The target is the diversity-generating retroelement protein Avd from Betaproteobacteria.

Target sequence: MNRPQGRGATALEKHYAFLLWLLPTLEQFPRGQKFLLGDRMQTAALLTMEALVEATYSRRPDAILNRANLDLEKLRVLCRLAHDLRHLDHRRYEFAARALDETGRLVGGWRKALQARTGDADGPE

Starting antibody Fv, numbered sequentially along each chain: VH: QVQLVESGGGVVKPGGSLRVSCVVSGFDFDVDDMHWVRQAPGKGLEWVSSINFDGSETNYAESVKGRFTISRDNAKNSLYLQMNSLRAEDTAVYYCAREVYGFFFPKNETPWGQGTLVTVSS VL: QAVVTQPPSVSGAPGQRVIISCTGSGSDPDALDIVHWYQQLPGTAPKLLIYGNKYRRSGVPDRFSGSKSGTSASLAITGLQAEDEADYYCQSLDFDLAWVFGGGTKLTVL

Co-folded model of the target and the binder:
């Protein structure tokens, strides 16, 4: 019913666009790595997208966004590994790293906006 | 209502400088990537420059690199294009526009402004 | 440098179907496989019609449709009406926040 707006909508749009690039790119990995490293990368990326959707409709989105941040960090490391194993050339690796970092900053800004709105006395979540 | 309003256009001599501005309202400007697009009289659309939501990344068309600088002030909901070393071929209507991937584009939003005319004439 | 090509003009009679092509999108390895379509009526700013290759912006009539296959995208307009007379632009997207516009197509309603 309700659509994501503001920070949630931007984070979802940018990460969805990244998936449209990432998934075909992973199909080009060598067969053995496609179903091992590629699968792990795809899983982290999809879990991030699912968390961003879930956070849009949650009454307590901060914990969900924290899990999204963790999955982004896992994906970042996996992209580095794919590069070190020469399954991503340098240009594609830098592109992925910039995209994931940007999504992380959008999620971080989203978390900050939620904390400012609630004025929660319990400290960091 | 989403609004994007360009201003600052005018007549300037070749080699001169001019700054155009875009003031936005009706959406969270500080999470949107923004673009400048220009259209010379009687010609098609030409992408000029872009800046991401927090200003950490910028990009430019080859025809304007080194002469134009894109910037934003998120506290003022404003996008800027500083144009230096202007040439006759820079004469155009300049539009600001939001990045639209389209997956979650809200109904009735207008992603482009109405434009401001820059004329470079001796 | 990516290049996106459109025919300079197309025409049709009221009630007919016209197709505007857009070729060359997606050739850059950093480019998204995504095309948007804009309508520009005389004296106005361009307005988004079709985004994400095939999705109509809210309020755009069903007679406008988009499709993409490989590096070729198409805008189809059925039931052509006089008010459809305009310039139409395709635009490809790049992750580096770079846009590439086609040269534009002038649609004339006869």
């Amino acid at each position: 019913m309700n659509r994501p707006q503001g920070r949630g909508a931007t984070a979802l749009e940018k990460h969805y666009a990244f998936l449209l690039w990432l998934l075909p790119t992973l199909e080009q990995f060598p067969r053995g790595q496609k179903f091992l490293l590629g699968d792990r990368m795809q899983t982290a990326a999809l879990l991030t997208m699912e968390a961003l959707v879930e956070a849009t409709y949650s009454r307590r989105p901060d914990a969900i966004l924290n899990r999204a941040n963790l999955d982004l960090e896992k994906l970042r490391v996996l992209c580095r590994l794919a590069h070190d194993l020469r399954h991503l050339d340098h240009r594609r690796y830098e592109f992925a790293a910039r995209a994931l970092d940007e999504t992380g900053r959008l999620v971080g800004g989203w978390r900050k906006a939620l904390q400012a709105r609630t004025g929660d006395a319990d400290g960091p979540e | 209502q989403v609004q994007l309003v360009e201003s600052g256009g005018g007549v300037v001599k070749p080699g001169g400088s001019l700054r155009v501005s875009c003031v936005v309202s009706g959406f969270d400007f500080d999470v949107d990537d923004m673009h400048w697009v220009r259209q010379a009289p009687g010609k098609g659309l030409e992408w000029v420059s872009s800046i991401n939501f927090d200003g950490s990344e910028t990009n430019y068309a080859e025809s304007v690199k080194g002469r134009f600088t894109i910037s934003r002030d998120n506290a003022k909901n404003s996008l800027y294009l500083q144009m230096n070393s202007l040439r006759a071929e820079d004469t155009a209507v300049y539009y600001c526009a939001r990045e639209v991937y389209g997956f979650f584009f809200p109904k009735n939003e207008t992603p482009w402004g109405q434009g401001t005319l820059v004329t470079v004439s001796s | 440098q990516a290049v996106v090509t459109q025919p300079p003009s197309v025409s049709g009679a009221p009630g007919q179907r016209v197709i505007i092509s857009c070729t060359g999108s997606g050739s850059d390895p950093d480019a998204l496989d995504i095309v948007h379509w804009y309508q520009q009526l005389p004296g106005t700013a361009p307005k988004l019609l079709i985004y994400g290759n095939k999705y109509r912006r809210s309020g755009v009539p069903d007679r406008f449709s988009g499709s993409k296959s490989g590096t070729s995208a198409s805008l189809a307009i059925t039931g052509l009406q006089a008010e459809d007379e305009a310039d139409y632009y395709c635009q490809s997207l790049d992750f580096d926040l770079a846009w590439v516009f086609g040269g534009g197509t002038k649609l004339t309603v006869l």

All structures and effects on binding are computed predictions, not measurements.

## Heavy D33E

With heavy D33E in place, the binder is predicted to underperform the starting design. In CDR-H1, both Asp33 and Glu33 form a salt bridge with target Lys14 and lie near the like charge of target Glu102. The contacts do not explain the loss, although the longer side chain may fit less well between these charges.

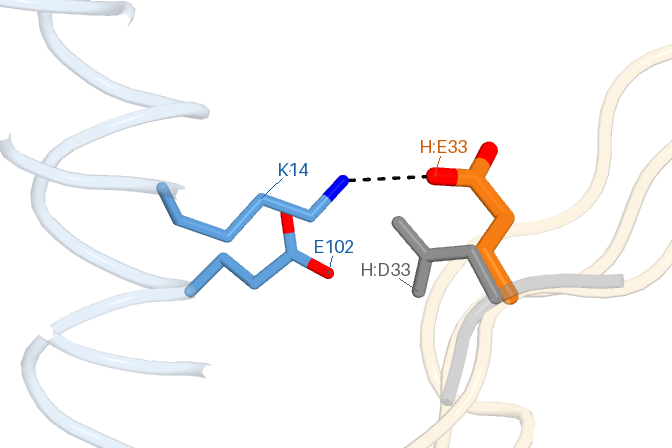
Heavy D33E with target Lys14 and Glu102, showing the old side chain in gray, the new one in orange and target residues in blue. Only one of the repeated predictions is pictured each time, with dashes for its possible hydrogen bonds; only those that persist from model to model count as bonds in the text.

## Heavy F104H

Heavy F104H vs. the running best, still the starting design: much weaker predicted binding. Phe104 in CDR-H3 packs against target Leu12 and Glu13 and makes a backbone hydrogen bond to Glu13. The histidine candidate cannot be placed reliably on the target, so its contacts are unknown. A polar ring is probably a poor partner for Leu12.

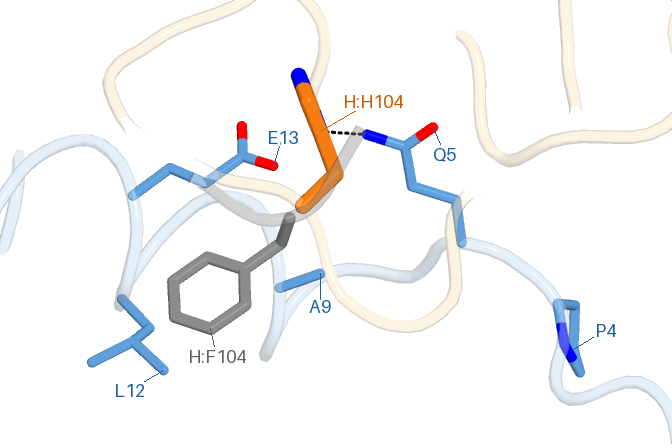
Heavy F104H with target Ala9, Leu12 and Glu13.

## Heavy F103L

With heavy F103L, this binder is expected to grip the target far worse. Phe103 in CDR-H3 lies across target Glu13, Tyr16, Ala17 and Leu20, with a backbone hydrogen bond to Glu13. Leucine leaves the binding geometry uncertain. Since it is also hydrophobic, this stretch of helix appears to need the breadth of an aromatic ring.

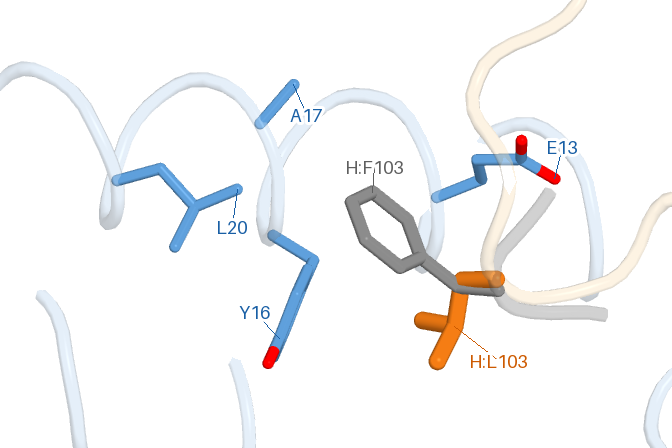
Heavy F103L with target Glu13, Tyr16, Ala17 and Leu20.

## Heavy E57Y

Owing to heavy E57Y, the modelled complex strengthens greatly. Glu57 in CDR-H2 both rests against target Arg98 and forms a salt bridge with it, whereas Tyr57 keeps only the packing. Elsewhere, heavy Phe104 reaches target Met49. An aromatic face can pair well with arginine and may be worth more here than the charge pair. This candidate becomes the running best.

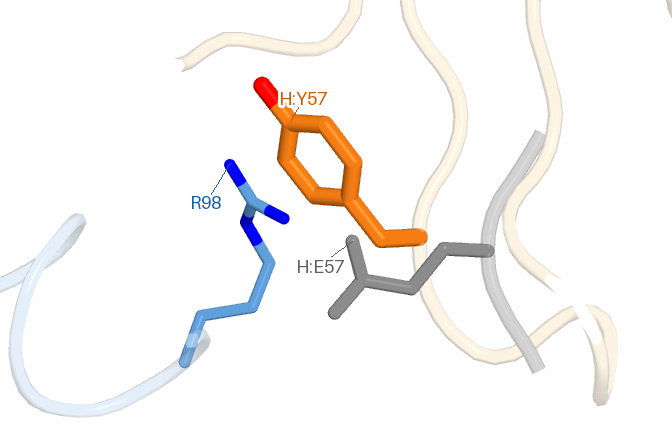
Heavy E57Y with target Arg98.

## Light D33I + F95L + L97W

The light D33I + F95L + L97W substitutions enhance predicted affinity for the target. In CDR-L1, Asp33 has no stable contact, while Ile33 packs against target Trp21 and Phe95. In CDR-L3, Leu95 retains the phenylalanine's contacts with those residues and adds target Arg91 and Arg92, but drops a backbone hydrogen bond to Arg98. Leu97 only grazes Arg98, whereas Trp97 covers target Phe95, Arg98 and Ala99 and hydrogen-bonds to the Phe95 backbone.

Light Asp30 loses its salt bridge to target Arg91 and gains a hydrogen bond to Trp21, light Leu93 meets target Phe95, and heavy Phe104 leaves Met49. Fuller burial of the target's aromatic patch plausibly explains the gain, though no single substitution can be credited. All three are carried forward with heavy Tyr57.

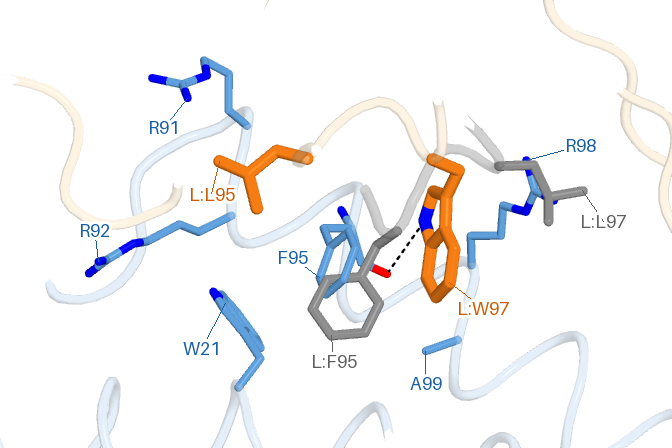
Light F95L + L97W with target Trp21, Arg91, Arg92, Phe95, Arg98 and Ala99, the old binder overlaid on the new pose.

## Heavy F104K + light N53V + L95D

With heavy F104K + light N53V + L95D in place, the binder is predicted to fall far short of the running best. Heavy Lys104 loses the phenylalanine's contacts with target Leu12, Glu13 and Tyr16, and neighboring Phe103 slips off Ala17 and Leu20. Light Asp95 forms a salt bridge with target Arg91 but abandons Trp21, Arg92 and Phe95. Light position 53 in CDR-L2 has no lasting contact either way. Placing charges on the hydrophobic patches is the likely cost, with each substitution's share unresolved.

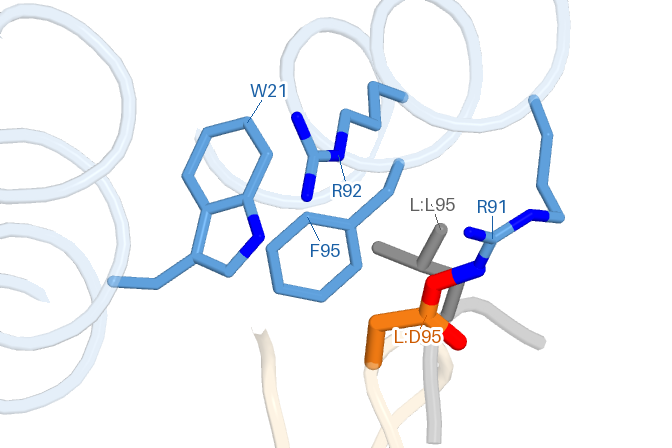
Light L95D with target Trp21, Arg91, Arg92 and Phe95.

## Heavy F53Y + F104L + F105Y

Heavy F53Y + F104L + F105Y vs. the running best: about equivalent in predicted binding. In CDR-H2, Tyr53 stays on target Glu102 and Leu106, exchanges Arg105 for Lys14 and hydrogen-bonds to the Glu102 backbone. In CDR-H3, Leu104 still covers target Leu12 and Tyr16, while Tyr105 moves from Ala9, Leu12 and Glu13 to Arg3 and Pro4. Both keep their backbone hydrogen bonds to Glu13. Position 104 therefore seems to need hydrophobicity more than a ring. The candidate is not retained.

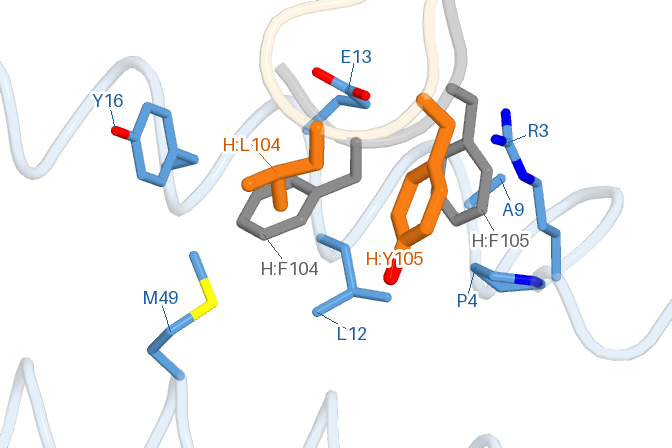
Heavy F105Y + F104L with target Arg3, Pro4, Ala9, Leu12, Glu13 and Tyr16.

## Heavy D32N + N52L + light L95V

With heavy D32N + N52L + light L95V, the binder grips the target worse in the prediction. Heavy position 32 in CDR-H1 stays clear of the target. Heavy Leu52 in CDR-H2 touches target Glu102 but cannot supply the asparagine's hydrogen bond. The shorter light Val95 keeps target Arg91 and Phe95 but misses Trp21 and Arg92, and light Leu93 and Trp97 lose their packing and hydrogen bond, respectively, with target Phe95. Either the lost polar pairing or the thinner packing could be responsible.

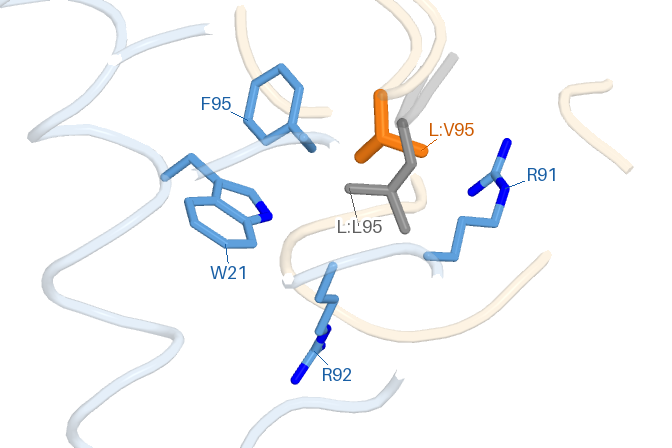
Light L95V with target Trp21, Arg91, Arg92 and Phe95.

## Heavy G102N + light I33F + L95F

Owing to heavy G102N + light I33F + L95F, the modelled complex weakens. Heavy Gly102 in CDR-H3 makes a backbone hydrogen bond to target Glu13, which Asn102 merely brushes. Light Phe33 keeps target Trp21 but trades Phe95 for Leu20. Light Phe95 meets the same residues as the leucine, yet light Trp97 loses its hydrogen bond and shifts from target Arg98 toward Ala17. The heavy loop may need glycine's flexibility, or the added rings may crowd the light chain.

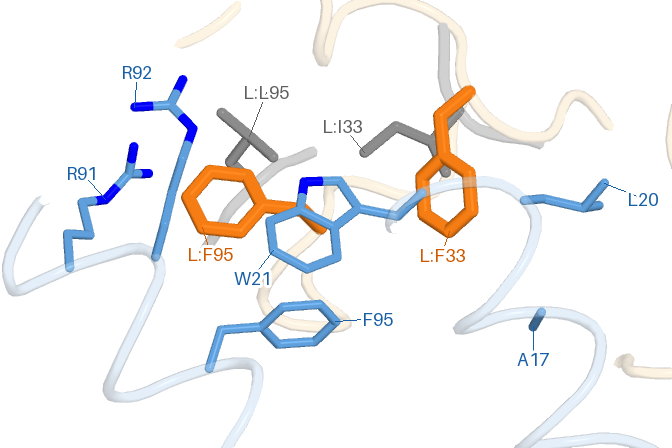
Light L95F + I33F with target Leu20, Trp21, Arg91, Arg92 and Phe95, the old binder overlaid on the new pose.

## Heavy S56I + Y57F + light I33F

The heavy S56I + Y57F + light I33F substitutions are roughly neutral with respect to predicted affinity. In CDR-H2, Ile56 packs against target Arg105, which serine only skims, and Phe57 keeps Arg98 while adding Glu102. Light Phe33 covers target Trp21 and Phe95 as isoleucine does. Light Asp94 gains a salt bridge to target Arg91, and light Trp97 loses its hydrogen bond. The result suggests that the ring at heavy 57 matters more than its hydroxyl. The running best is unchanged.

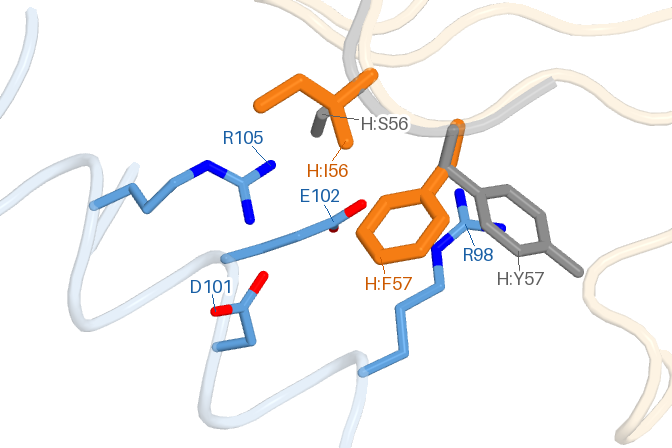
Heavy Y57F + S56I with target Arg98, Glu102 and Arg105.

## Light W97F

With light W97F in place, the binder is expected to roughly match the running best. Phe97 still covers target Phe95, Arg98 and Ala99 but lacks the indole's hydrogen bond, while light Ile34 picks up Ala17 and Leu20. That bond appears dispensable, or is offset by the new packing. Trp97 stays.

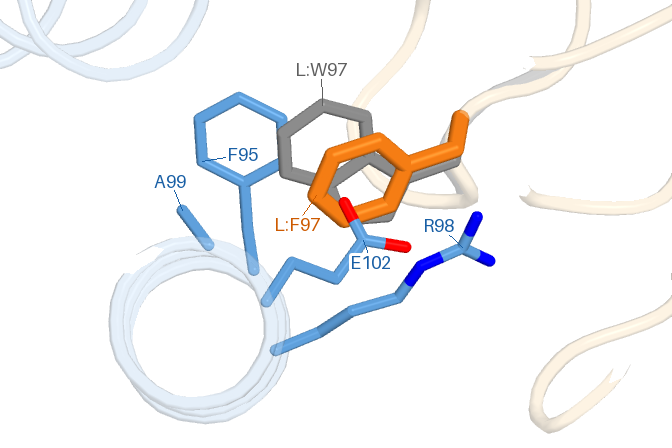
Light W97F with target Phe95, Arg98 and Ala99.

## Heavy S56T

Heavy S56T vs. the running best: essentially equivalent predicted affinity. Threonine's extra methyl group turns a glancing contact with target Arg105 into packing, and light Tyr55 gains a hydrogen bond to target Tyr16. These additions bring no clear benefit, perhaps because they are exposed to solvent. Ser56 is kept.

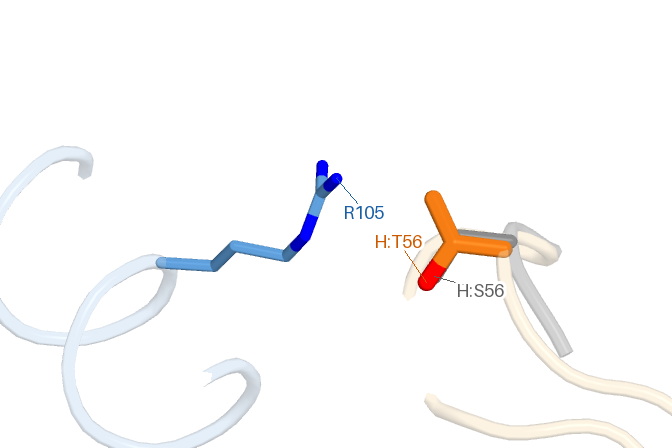
Heavy S56T with target Arg105.

## Heavy T58I + F104L + light I33P

With heavy T58I + F104L + light I33P, the binder is predicted to grip the target about the same. Heavy position 58 in CDR-H2 remains out of contact, and heavy Leu104 again holds target Leu12 and Tyr16 and the backbone bond to Glu13. Light Pro33 leaves target Phe95 and scarcely reaches Trp21, and light Trp97 loses its hydrogen bond. New contacts from heavy Phe53 to target Lys14 and heavy Asn59 to Arg98 may compensate. The candidate is set aside.

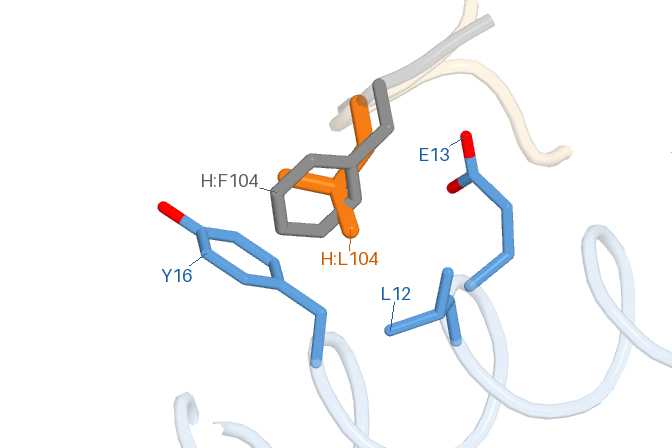
Heavy F104L with target Leu12, Glu13 and Tyr16.

## Heavy G55S + F104L + light W97G

With heavy G55S + F104L + light W97G, the modelled complex stays about as stable as before. Heavy position 55 in CDR-H2 does not engage the target with either residue. Heavy Leu104 preserves the phenylalanine's contacts and adds target Met49. Light Gly97 gives up the tryptophan's contacts except for a faint touch on target Arg98, while light Asp30 regains its salt bridge to Arg91. Either Trp97 contributes less than its footprint implies or the gains mask its loss. These substitutions are not carried forward.

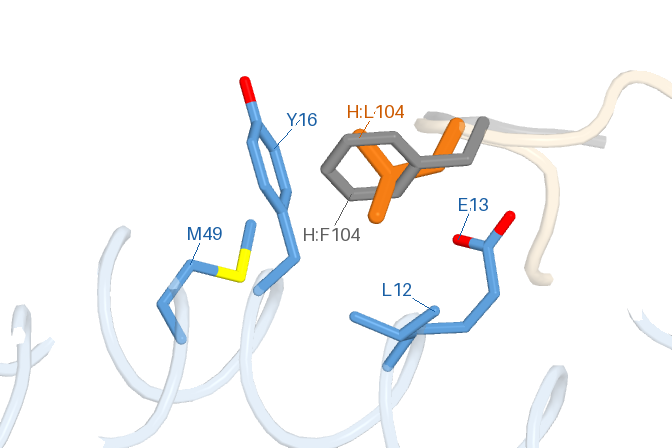
Heavy F104L with target Leu12, Glu13, Tyr16 and Met49.

## Final design and target preferences

The best design overall carries heavy E57Y + light D33I + F95L + L97W. It is predicted to bind far better than the start, with a confidently modelled interface.

Final sequence: VH: QVQLVESGGGVVKPGGSLRVSCVVSGFDFDVDDMHWVRQAPGKGLEWVSSINFDGSYTNYAESVKGRFTISRDNAKNSLYLQMNSLRAEDTAVYYCAREVYGFFFPKNETPWGQGTLVTVSS VL: QAVVTQPPSVSGAPGQRVIISCTGSGSDPDALIIVHWYQQLPGTAPKLLIYGNKYRRSGVPDRFSGSKSGTSASLAITGLQAEDEADYYCQSLDLDWAWVFGGGTKLTVL

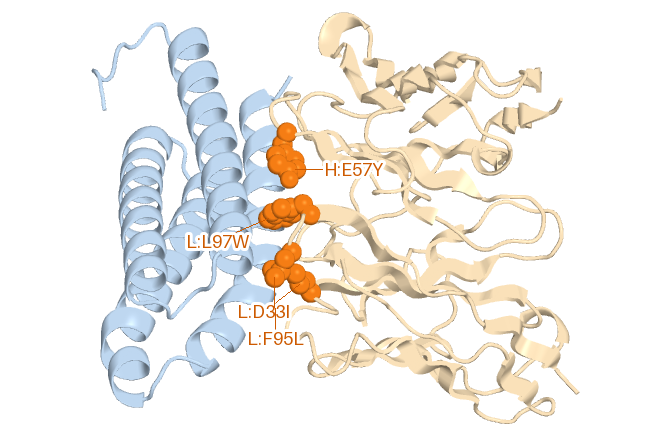
The whole final complex, with the target in pale blue, the binder in pale orange and side chains that differ from the start as orange spheres.

The predictions favor nonpolar cover for the helix running from target Leu12 to Leu20: an aromatic ring at heavy 103 and phenylalanine or leucine at heavy 104, with the backbone of heavy 102–105 hydrogen-bonded to target Glu13. They favor an aromatic residue at heavy 57 against target Arg98, the only substitution that improves predicted binding when tested alone.

Around target Trp21 and Phe95, the preferred set is light Ile33, Leu95 and Trp97, although positions 33 and 97 appear tolerant. The best design also retains heavy Asp30, Asp33 and Asp54 opposite target Arg7, Lys14 and Arg105, and heavy Asn52 and Phe53 at Glu102.

The predictions argue against histidine at heavy 104, leucine at heavy 103 and glutamate at heavy 33. Combined substitutions also caution against charge at heavy 104 or light 95, shortening light Leu95, and replacing heavy Asn52 or Gly102. Extra packing at heavy 56 brings no evident predicted gain.